# Matching a mixed helical surface: a nanobody against a ParB/Sulfiredoxin domain

The target is a ParB/Sulfiredoxin domain-containing protein from Mycobacteriaceae, and the binder is a nanobody. The site is awkward because its chemistry is mixed. Small greasy side chains on the target's helices sit close to acidic and basic ones, so a binder must bury oil and satisfy charge within a small area. The structures are computed models, and each effect on binding is likewise a calculated judgement of the interface, not a laboratory measurement.

Target sequence: MPENTGRIPDDRVKSENYGMHYDPRNEKIVEAARAVPDEKWKQLPVVNLPARTTLEANEDTLKKRSIDKVVNGVEPFREGYVIKLWRDQDAKLHVVDGHHRVAMYHALGKVVPVRIMDEADYIRLMGEAK

Starting binder sequence: QVQLQESGGGLVQAGGSLRLSCAASGYSGIIYLMGWYRQAPGKEREFVAAISSSGTTAYADSVKGRFTISRDNAKNTVYLQMNSLKPEDTAVYYCAAQPGLDSVTPYWGQGTQVTVSS

This is the structural model for those sequences.
Amino acid sequence: MPENTGRIPDDRVKSENYGMHYDPRNEKIVEAARAVPDEKWKQLPVVNLPARTTLEANEDTLKKRSIDKVVNGVEPFREGYVIKLWRDQDAKLHVVDGHHRVAMYHALGKVVPVRIMDEADYIRLMGEAK
Amino acid sequence: QVQLQESGGGLVQAGGSLRLSCAASGYSGIIYLMGWYRQAPGKEREFVAAISSSGTTAYADSVKGRFTISRDNAKNTVYLQMNSLKPEDTAVYYCAAQPGLDSVTPYWGQGTQVTVSS
């Protein structure tokens, strides 16, 4: 682990405060999964994860103000936003997109609706025309 | 630039077997994803099978249990073992390669004809 300088900007918070473990090593796989069209993602089932299930993230910090606006009721939280996750070969779940949305789900103590893609899903979905 | 060379196509009687090979050249690393597509006359090109550099495979439903894909990472070569062939498998078979996860457009071979007679 590199020496932690301990400094993040005042308008940022650690993603670990919201049930995410920072791990940038799978960033290329996550980027490839993010590029898969929504219509193909929608072929995967929606599953509800228990509130505050630990997720792997490639973003170490988040915009504090964006999370606070939703948590404090300044902006409405739109339930039903389905989070896209990648399951790696160790069965760890990586956030593909929506890190701030995950933080909002977790801070509000809500179950997280997700779609989970693994490498076999990716190969099949990207190989098939539809 | 990646170049793909297919081999192993031909004429075979129904129930028979063929083994296709595709060697990639012009890429210095291990190609992430290699696979096979096929196109019968008057039909759209369809996915057959693919295999990643880690060995994860996917197959079209129409070939599951009959076709087996494999690869040799050191040679950047992919193989398709086709067993229990049916006349419906008659098509031009194309090798495809996606060198890395960030490659938007796959490379294609020129195709090899597989003809299954009844």
């Amino acid at each position: 682990m590199p020496e932690n300088t301990g400094r993040i900007p005042d308008d940022r918070v650690k993603s670990e405060n919201y049930g995410m473990h920072y791990d940038p090593r799978n960033e290329k796989i996550v980027e490839a999964a993010r590029a898969v069209p929504d219509e193909k993602w929608k072929q995967l089932p929606v599953v509800n994860l228990p509130a505050r299930t630990t997720l792997e993230a490639n973003e170490d910090t988040l915009k504090k103000r964006s999370i606070d606006k939703v948590v404090n009721g300044v902006e409405p939280f739109r339930e039903g936003y389905v989070i896209k996750l990648w399951r790696d070969q160790d069965a760890k779940l990586h956030v593909v997109d929506g890190h701030h949305r995950v933080a909002m789900y977790h801070a509000l103590g809500k179950v997280v609706p997700v779609r989970i893609m693994d490498e076999a899903d990716y190969i099949r979905l990207m190989g098939e025309a539809k | 630039q990646v170049q793909l060379q297919e081999s192993g196509g031909g004429l075979v009687q129904a129930g028979g077997s063929l083994r296709l090979s595709c060697a990639a050249s012009g890429y210095s690393g291990i190609i992430y994803l290699m696979g096979w597509y096929r196109q019968a006359p008057g039909k759209e090109r369809e996915f057959v099978a693919a295999i990643s550099s880690s060995g994860t495979t996917a197959y079209a439903d129409s070939v599951k249990g009959r076709f087996t894909i494999s690869r040799d990472n050191a040679k950047n070569t992919v193989y398709l073992q086709m067993n229990s062939l049916k006349p419906e498998d008659t098509a031009v078979y194309y090798c495809a390669a996606q060198p890395g996860l960030d490659s938007v457009t796959p490379y294609w071979g020129q195709g090899t004809q597989v003809t299954v007679s009844s």

Binder residues are numbered straight along the chain, not by an antibody scheme.

On the target, Glu119, Ala120, Tyr122, Ile123 and Arg124 share a helical stretch that runs on to Met126 and Gly127, with Lys28 and Ala32 on another helix. Gln89 and Glu128 lie in loops. In the starting model, the binder's Tyr32 (CDR1) and Ser52, Ser54 and Thr56 (CDR2) hydrogen-bond to Glu119. Leu33, Thr56 and Ala58 cover Ile123, while Leu101 (CDR3) rests against Lys28, Ile29 and Ala32. From the framework, Tyr37 hydrogen-bonds to the backbone of Gly127, and Phe47 lies against Gly127 and Glu128.

Each variant below is compared with the working design, meaning the best one so far.

## S52K, S54Y and L101V

If S52K, S54Y and L101V were made together, predicted binding would probably be badly compromised. In the working design, the two CDR2 serines hydrogen-bond to the target's Glu119, and Leu101 in CDR3 packs against Lys28, Ile29 and Ala32. The variant's model is too uncertain to show what replaces them. Two small polar groups become bulky, which may crowd the site, but the three changes cannot be separated. The working design stays as it is.

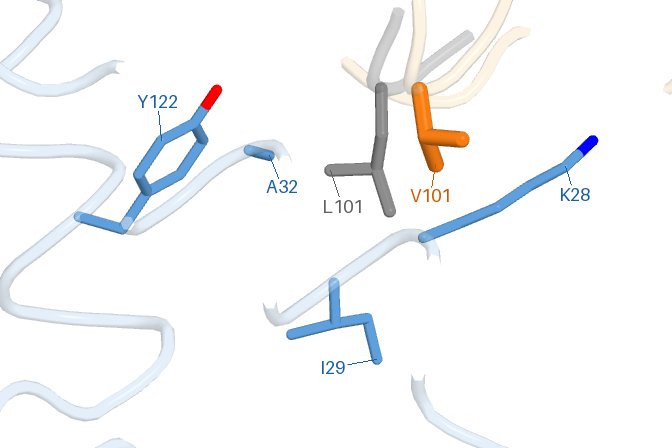
Close-up of L101V, laid onto the earlier pose, with the old side chain gray, the new one orange and target residues Lys28, Ile29, Ala32 and Tyr122 blue. In every panel, a dashed line is a polar contact in that particular model; some don't hold up in repeat predictions, and the text doesn't count them.

## S52G and A58F

Variant S52G with A58F; predicted binding to the target is greatly diminished. Both positions are in CDR2. Ser52 hydrogen-bonds to the target's Glu119, and glycine has no side chain with which to do so. Ala58 sits against Ile123 and Arg124, where phenylalanine is much larger and may not fit. No reliable new contacts emerge from the model, and neither change can be blamed alone. Serine and alanine remain.

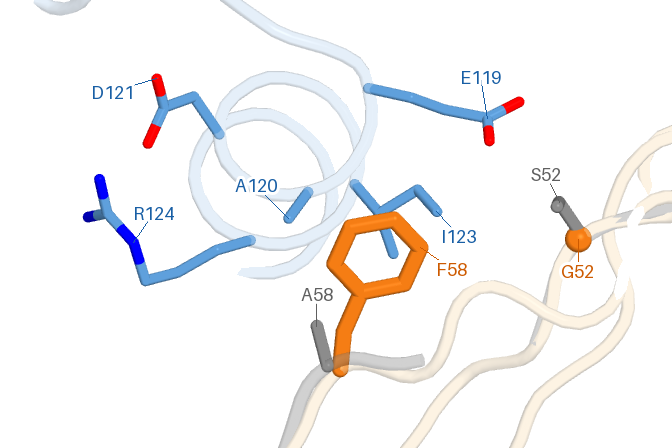
Close-up of A58F and S52G, laid onto the earlier pose, near target residues Glu119, Ala120, Asp121, Ile123 and Arg124.

## Y32W and S54L

Looking at Y32W and S54L, the predicted verdict is strongly unfavorable. Tyr32 in CDR1 and Ser54 in CDR2 both hydrogen-bond to the target's Glu119 beforehand; afterwards, the placement is too doubtful to read. Leucine cannot hydrogen-bond through its side chain, and tryptophan is bulkier than tyrosine, so an acidic residue probably loses polar partners. The pair was tested only together. Neither change is kept.

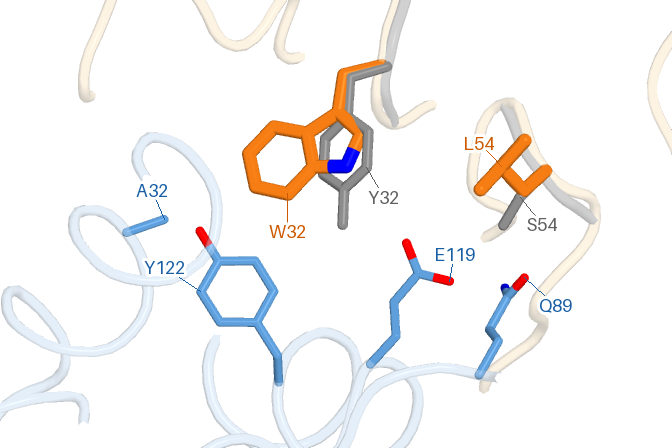
Close-up of Y32W and S54L, laid onto the earlier pose, near target residues Ala32, Gln89, Glu119 and Tyr122.

## S52G and L101M

Following S52G and L101M, the modelled complex is far less stable. Glycine again removes the CDR2 hydroxyl that bonds to the target's Glu119. In CDR3, methionine replaces a leucine that packs against Lys28, Ile29 and Ala32; it is also greasy, though more flexible. The lost hydroxyl is a plausible contributor, but the model gives no trustworthy contacts and the share of each change is unknown. The working design is unchanged.

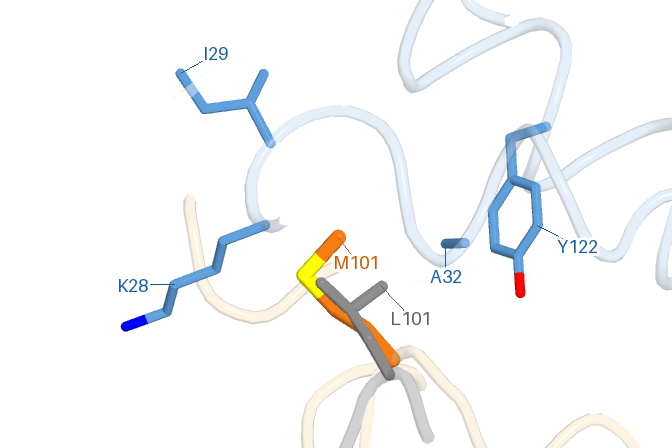
Close-up of L101M with target residues Lys28, Ile29, Ala32 and Tyr122.

## S54N, T56K and T57V

With S54N, T56K and T57V, the binder is expected to bind much less tightly. All three lie in CDR2. Ser54 and Thr56 hydrogen-bond to the target's Glu119, Thr56 also covers Ala120 and Ile123, and Thr57 only grazes Ala120. Lysine's positive charge might seem suited to Glu119, yet it is long and may sit poorly where compact threonine also meets greasy neighbors. The new pose is unresolved, so this remains a guess. All three original residues stay.

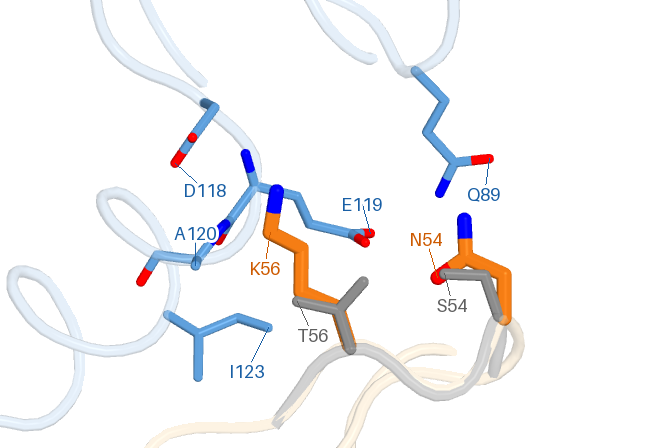
Close-up of T56K and S54N, laid onto the earlier pose, near target residues Gln89, Asp118, Glu119, Ala120 and Ile123.

## P99L and L101I

In this binder, P99L with L101I boosts predicted binding. Both are in CDR3. Residue 99 has no steady contact with the target before or after. At 101, leucine's contacts with Lys28, Ile29 and Ala32 give way to isoleucine's with Ile29, Ala32 and Tyr122. The greasy side chain thus trades a charged neighbor for an aromatic one, which may help, although P99L could contribute too. Both changes are carried forward.

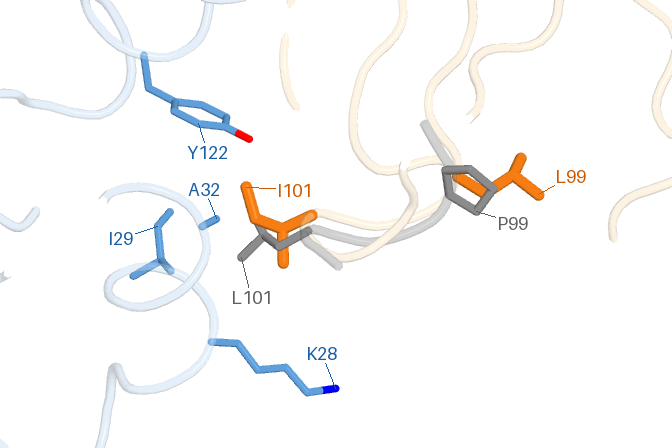
Close-up of L101I and P99L near target residues Lys28, Ile29, Ala32 and Tyr122.

## L33I and T56R

If L33I and T56R were made, predicted binding would probably be severely compromised. Leu33 in CDR1 packs on the target's Ile123; Thr56 in CDR2 hydrogen-bonds to Glu119 and also covers Ala120 and Ile123. The variant yields no dependable contacts. L33I is a subtle change of shape, whereas arginine is far larger than threonine and brings charge beside greasy residues, so T56R is the likelier culprit, though this is untested. Leucine and threonine stay.

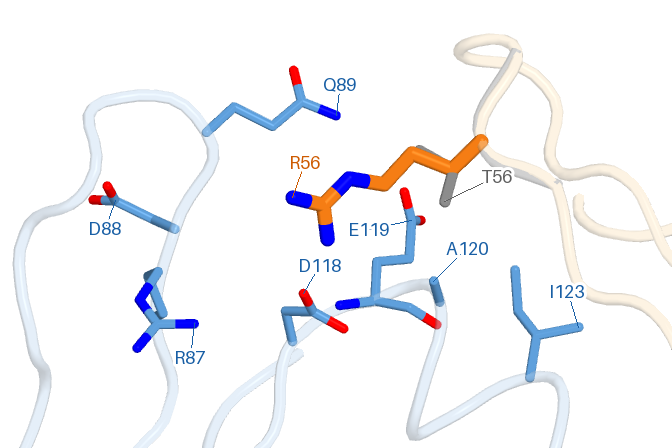
Close-up of T56R, laid onto the earlier pose, near target residues Arg87, Asp88, Gln89, Asp118, Glu119, Ala120 and Ile123.

## S54G, A58P and Y59W

Variant S54G, A58P and Y59W; predicted target binding is sharply diminished. In the working design, Ser54 now hydrogen-bonds to both Gln89 and Glu119 of the target, Ala58 packs on Ile123 and Arg124, and Tyr59 lightly meets Arg124. All three sit in CDR2. Glycine gives up the hydroxyl, and proline may stiffen the loop, but the resulting arrangement is unclear and the effects are pooled. None of the three is adopted.

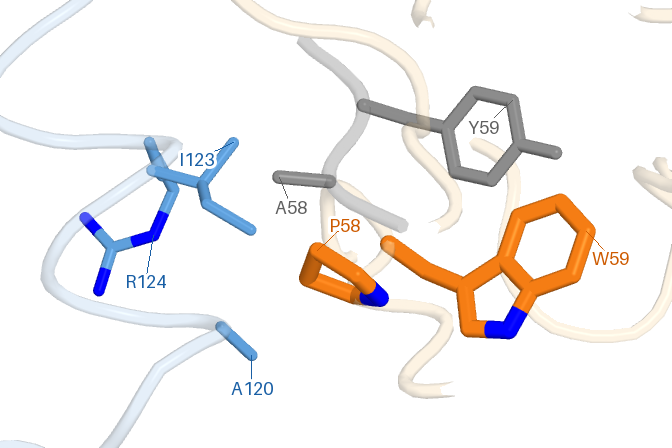
Close-up of A58P and Y59W with target residues Ala120, Ile123 and Arg124.

## L33W and A50I

Looking at L33W and A50I, the predicted verdict is heavily unfavorable. Leu33 in CDR1 packs against the target's Ile123, and Ala50, at the start of CDR2, just grazes the same residue. Both replacements are greasy, so polarity is not the issue; added bulk around Ile123 may be. The model cannot place the altered interface with confidence, nor does it divide the loss between them. The original pair stays.

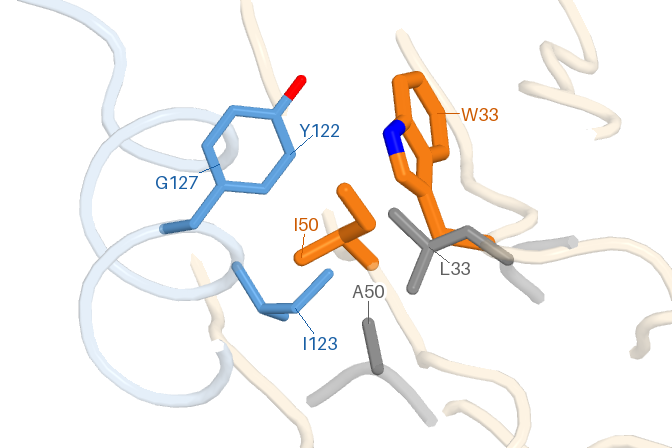
Close-up of L33W and A50I with target residues Tyr122, Ile123 and Gly127.

## Y32Q and A58T

Following Y32Q and A58T, the complex is predicted to be far less stable. Tyr32 in CDR1 hydrogen-bonds to the target's Glu119. Glutamine is polar too, but lacks the aromatic ring. Ala58 in CDR2 packs on Ile123 and Arg124, where threonine adds a little size and a hydroxyl. Either difference could matter, and without a settled pose the contacts cannot choose. Tyrosine and alanine remain.

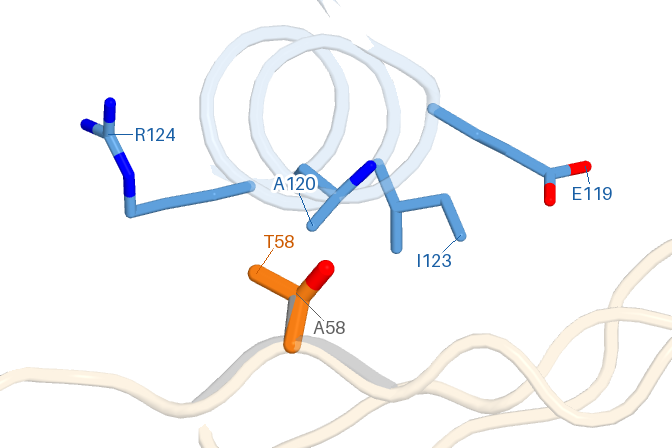
Close-up of A58T, laid onto the earlier pose, near target residues Glu119, Ala120, Ile123 and Arg124.

## I30T and T57A

With I30T and T57A, the binder is expected to bind more tightly. Residue 30, in CDR1, has no steady contact with the target in either model. Residue 57, in CDR2, brushes Ala120 both as threonine and as alanine. The listed contacts therefore do not explain the gain, and it cannot be assigned to one change. Both join the working design.

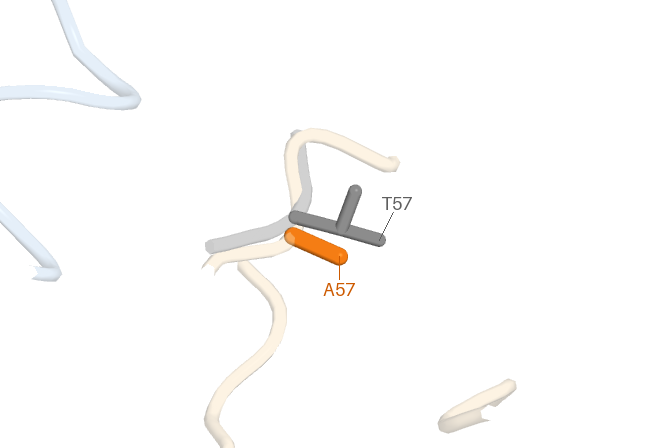
Close-up of T57A, where no target residue is close enough to be drawn.

## A50D and Y59F

In this binder, A50D with Y59F greatly reduces predicted binding. Ala50 lightly touches the target's Ile123 from CDR2, while Tyr59, in the same loop, has no steady contact in the current model. Aspartate would put a negative charge near a greasy isoleucine, a likely mismatch. The pose that follows is not reliable enough to confirm this, and Y59F may also play a part. Both original residues are retained.

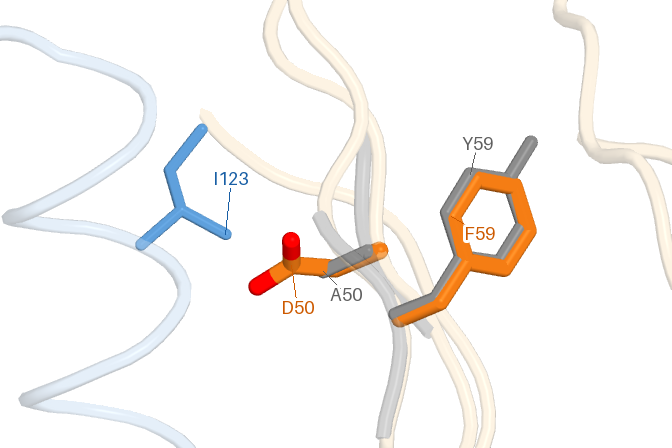
Close-up of A50D and Y59F, laid onto the earlier pose, near target residue Ile123.

## T56N, A58F and I101P

If T56N, A58F and I101P were made, predicted binding would probably be profoundly compromised. In CDR2, Thr56 hydrogen-bonds to the target's Glu119 and covers Ala120 and Ile123, while Ala58 packs on Ile123 and Arg124. In CDR3, Ile101 nestles against Ile29, Ala32 and Tyr122. The substitutions alter polarity, bulk and backbone freedom at once, and no credible new contacts result. Which matters most is unknown. None is kept.

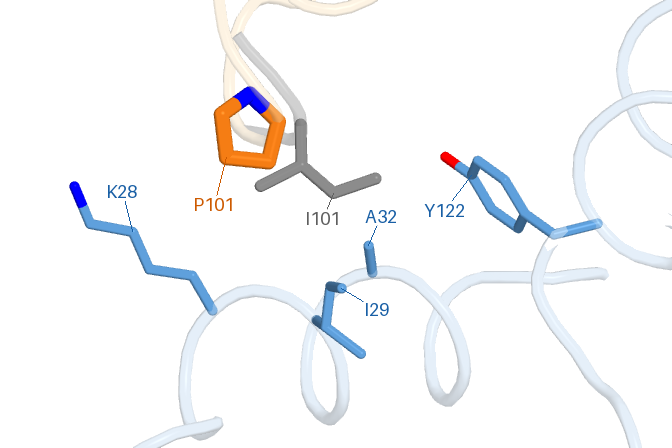
Close-up of I101P, laid onto the earlier pose, near target residues Lys28, Ile29, Ala32 and Tyr122.

## T56Y and A58Y

Variant T56Y and A58Y; predicted target binding is drastically diminished. These CDR2 positions lie next to the target's Glu119, Ala120, Ile123 and Arg124, with Thr56 supplying both a hydrogen bond to Glu119 and greasy contact. Tyrosine keeps a hydroxyl but adds a large ring at each site, so crowding is a reasonable inference. The modelled placement is too vague to verify it. Threonine and alanine stay.

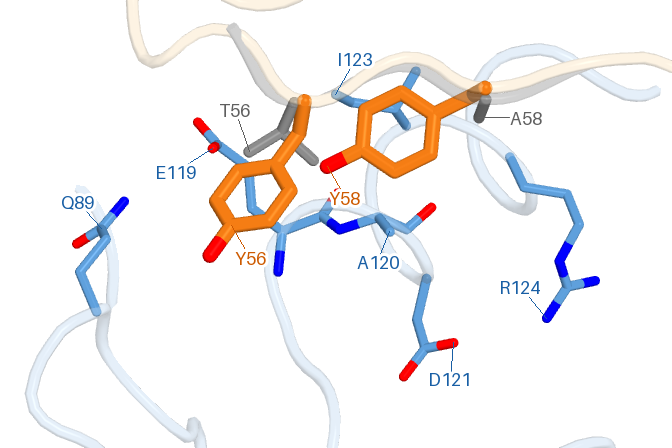
Close-up of T56Y and A58Y, laid onto the earlier pose, near target residues Gln89, Glu119, Ala120, Asp121, Ile123 and Arg124.

## S52D and D102G

Looking at S52D and D102G, the predicted verdict is markedly unfavorable. Ser52 in CDR2 hydrogen-bonds to the target's Glu119, and Asp102 in CDR3 forms a salt bridge with Lys28. S52D sets negative against negative; D102G removes the charge that pairs with lysine. Both are plausible causes, though the variant's contacts are indeterminate and the two are not isolated. The working design keeps Ser52 and Asp102.

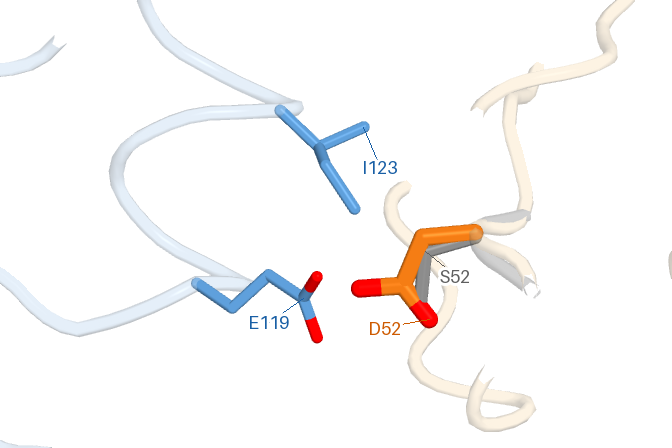
Close-up of S52D, laid onto the earlier pose, near target residues Glu119 and Ile123.

## I101F, D102Y and T105D

Following I101F, D102Y and T105D, the complex is predicted to be less stable. This CDR3 variant does have a readable pose. Phe101 keeps the contacts with the target's Ile29, Ala32 and Tyr122, but Tyr102 merely packs on Lys28, where Asp102 makes a salt bridge. Residue 105 has no steady contact either way, and framework Phe47 loses its contact with Glu128. The missing charge pair may account for part of the decline. All three changes are dropped.

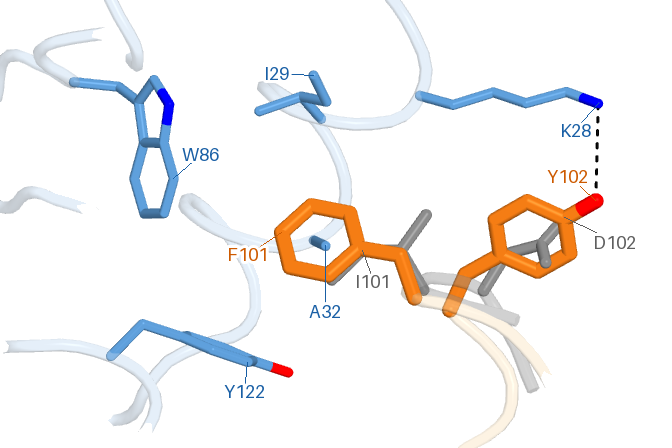
Close-up of I101F and D102Y near target residues Lys28, Ile29, Ala32, Trp86 and Tyr122.

## Q98R, V104L and P106Q

With Q98R, V104L and P106Q, the binder is expected to bind more tightly. All three are in CDR3. Gln98 only skims the target's Tyr122; Arg98 hydrogen-bonds to it and packs on it. Leu104 gains light contact with Tyr122 and Met126, where valine had none that was steady, and residue 106 stays out of steady contact. Arginine's length and polarity may explain the new hold on Tyr122, but the gain belongs to the set. All three are carried forward.

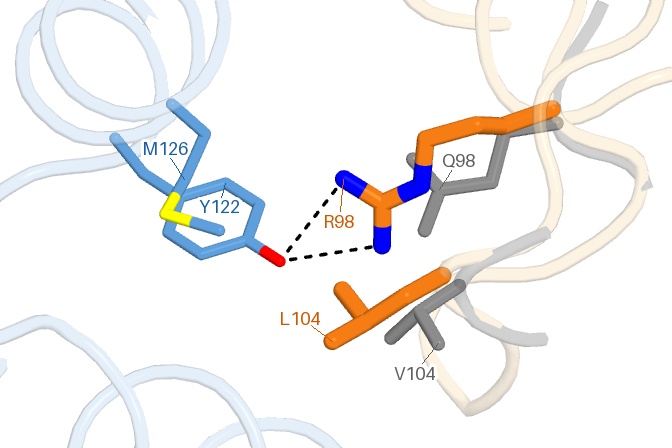
Close-up of Q98R and V104L near target residues Tyr122 and Met126.

## T56K, A57H and D102T

In this binder, T56K, A57H and D102T together reduce predicted binding. In CDR2, Lys56 still packs on the target's Glu119 but loses threonine's hydrogen bond and its contacts with Ala120 and Ile123. His57 brushes Ala120 and Ile123. In CDR3, Thr102 packs on Lys28 and Glu31 without the salt bridge that Asp102 makes. Those losses probably outweigh the additions, though their shares are unknown. The working design stands.

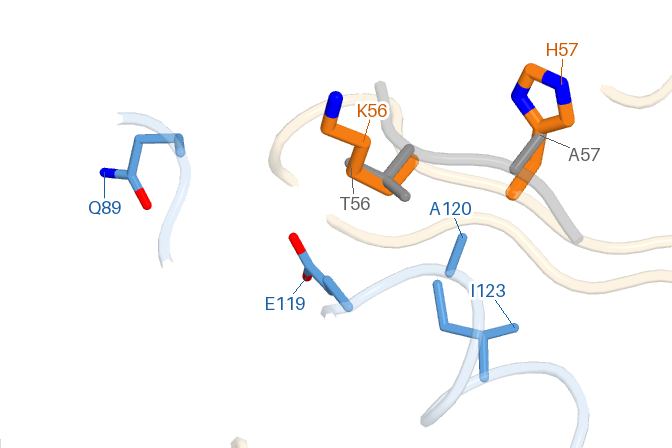
Close-up of T56K and A57H near target residues Gln89, Glu119, Ala120 and Ile123.

## The overall best design

The best design combines P99L, L101I, I30T, T57A, Q98R, V104L and P106Q. It is predicted to bind far better than the starting binder, with moderate confidence in its modelled interface.

Final binder sequence: QVQLQESGGGLVQAGGSLRLSCAASGYSGTIYLMGWYRQAPGKEREFVAAISSSGTAAYADSVKGRFTISRDNAKNTVYLQMNSLKPEDTAVYYCAARLGIDSLTQYWGQGTQVTVSS

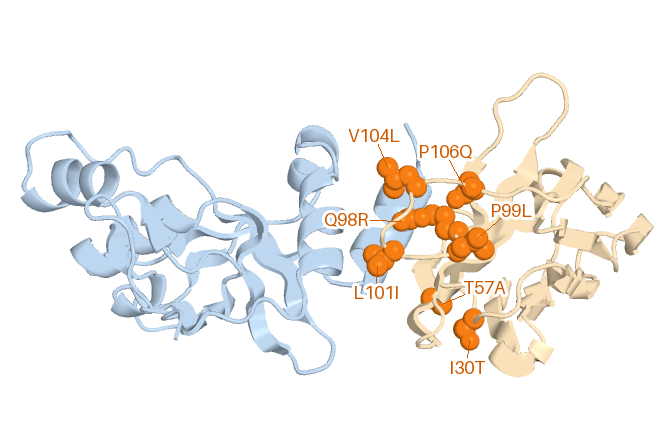
The whole final complex, with the target pale blue, the binder pale orange and the side chains that differ from the start shown as orange spheres.

## What this target wants from a binder

The predictions favor a compact, polar CDR2 facing the target's Glu119. Serine at 52 and 54 and threonine at 56 each hydrogen-bond there, and every replacement tried at these positions came in a variant predicted to be worse. Positive charge is no shortcut: lysine at 52, and lysine or arginine at 56, all appear in losing sets. Tyr32 in CDR1 supports the same acidic spot, and neither tryptophan nor glutamine was tolerated in the combinations tried.

Around Ile123, the predictions favor leucine at 33 and small alanine at 50 and 58. Larger residues at 58, and bulk or charge at 50, are best avoided, though always with the caveat that other changes came along. Alanine at 57 belongs to an improved set for reasons the contacts do not show.

In CDR3, position 101 wants a greasy side chain against Ala32 and Tyr122. Isoleucine has the best support; valine, methionine, proline and phenylalanine all sit in weaker variants. Aspartate at 102 is worth keeping for its salt bridge with Lys28. Arginine at 98 offers a hydrogen bond to Tyr122, perhaps helped by leucine at 104. Framework Tyr37 and Phe47 cover the Gly127 end and were never varied, so keeping them is prudent rather than proven.

Because most changes were tested in groups, single substitutions at 56, 58, 98 and 101 would teach the most next.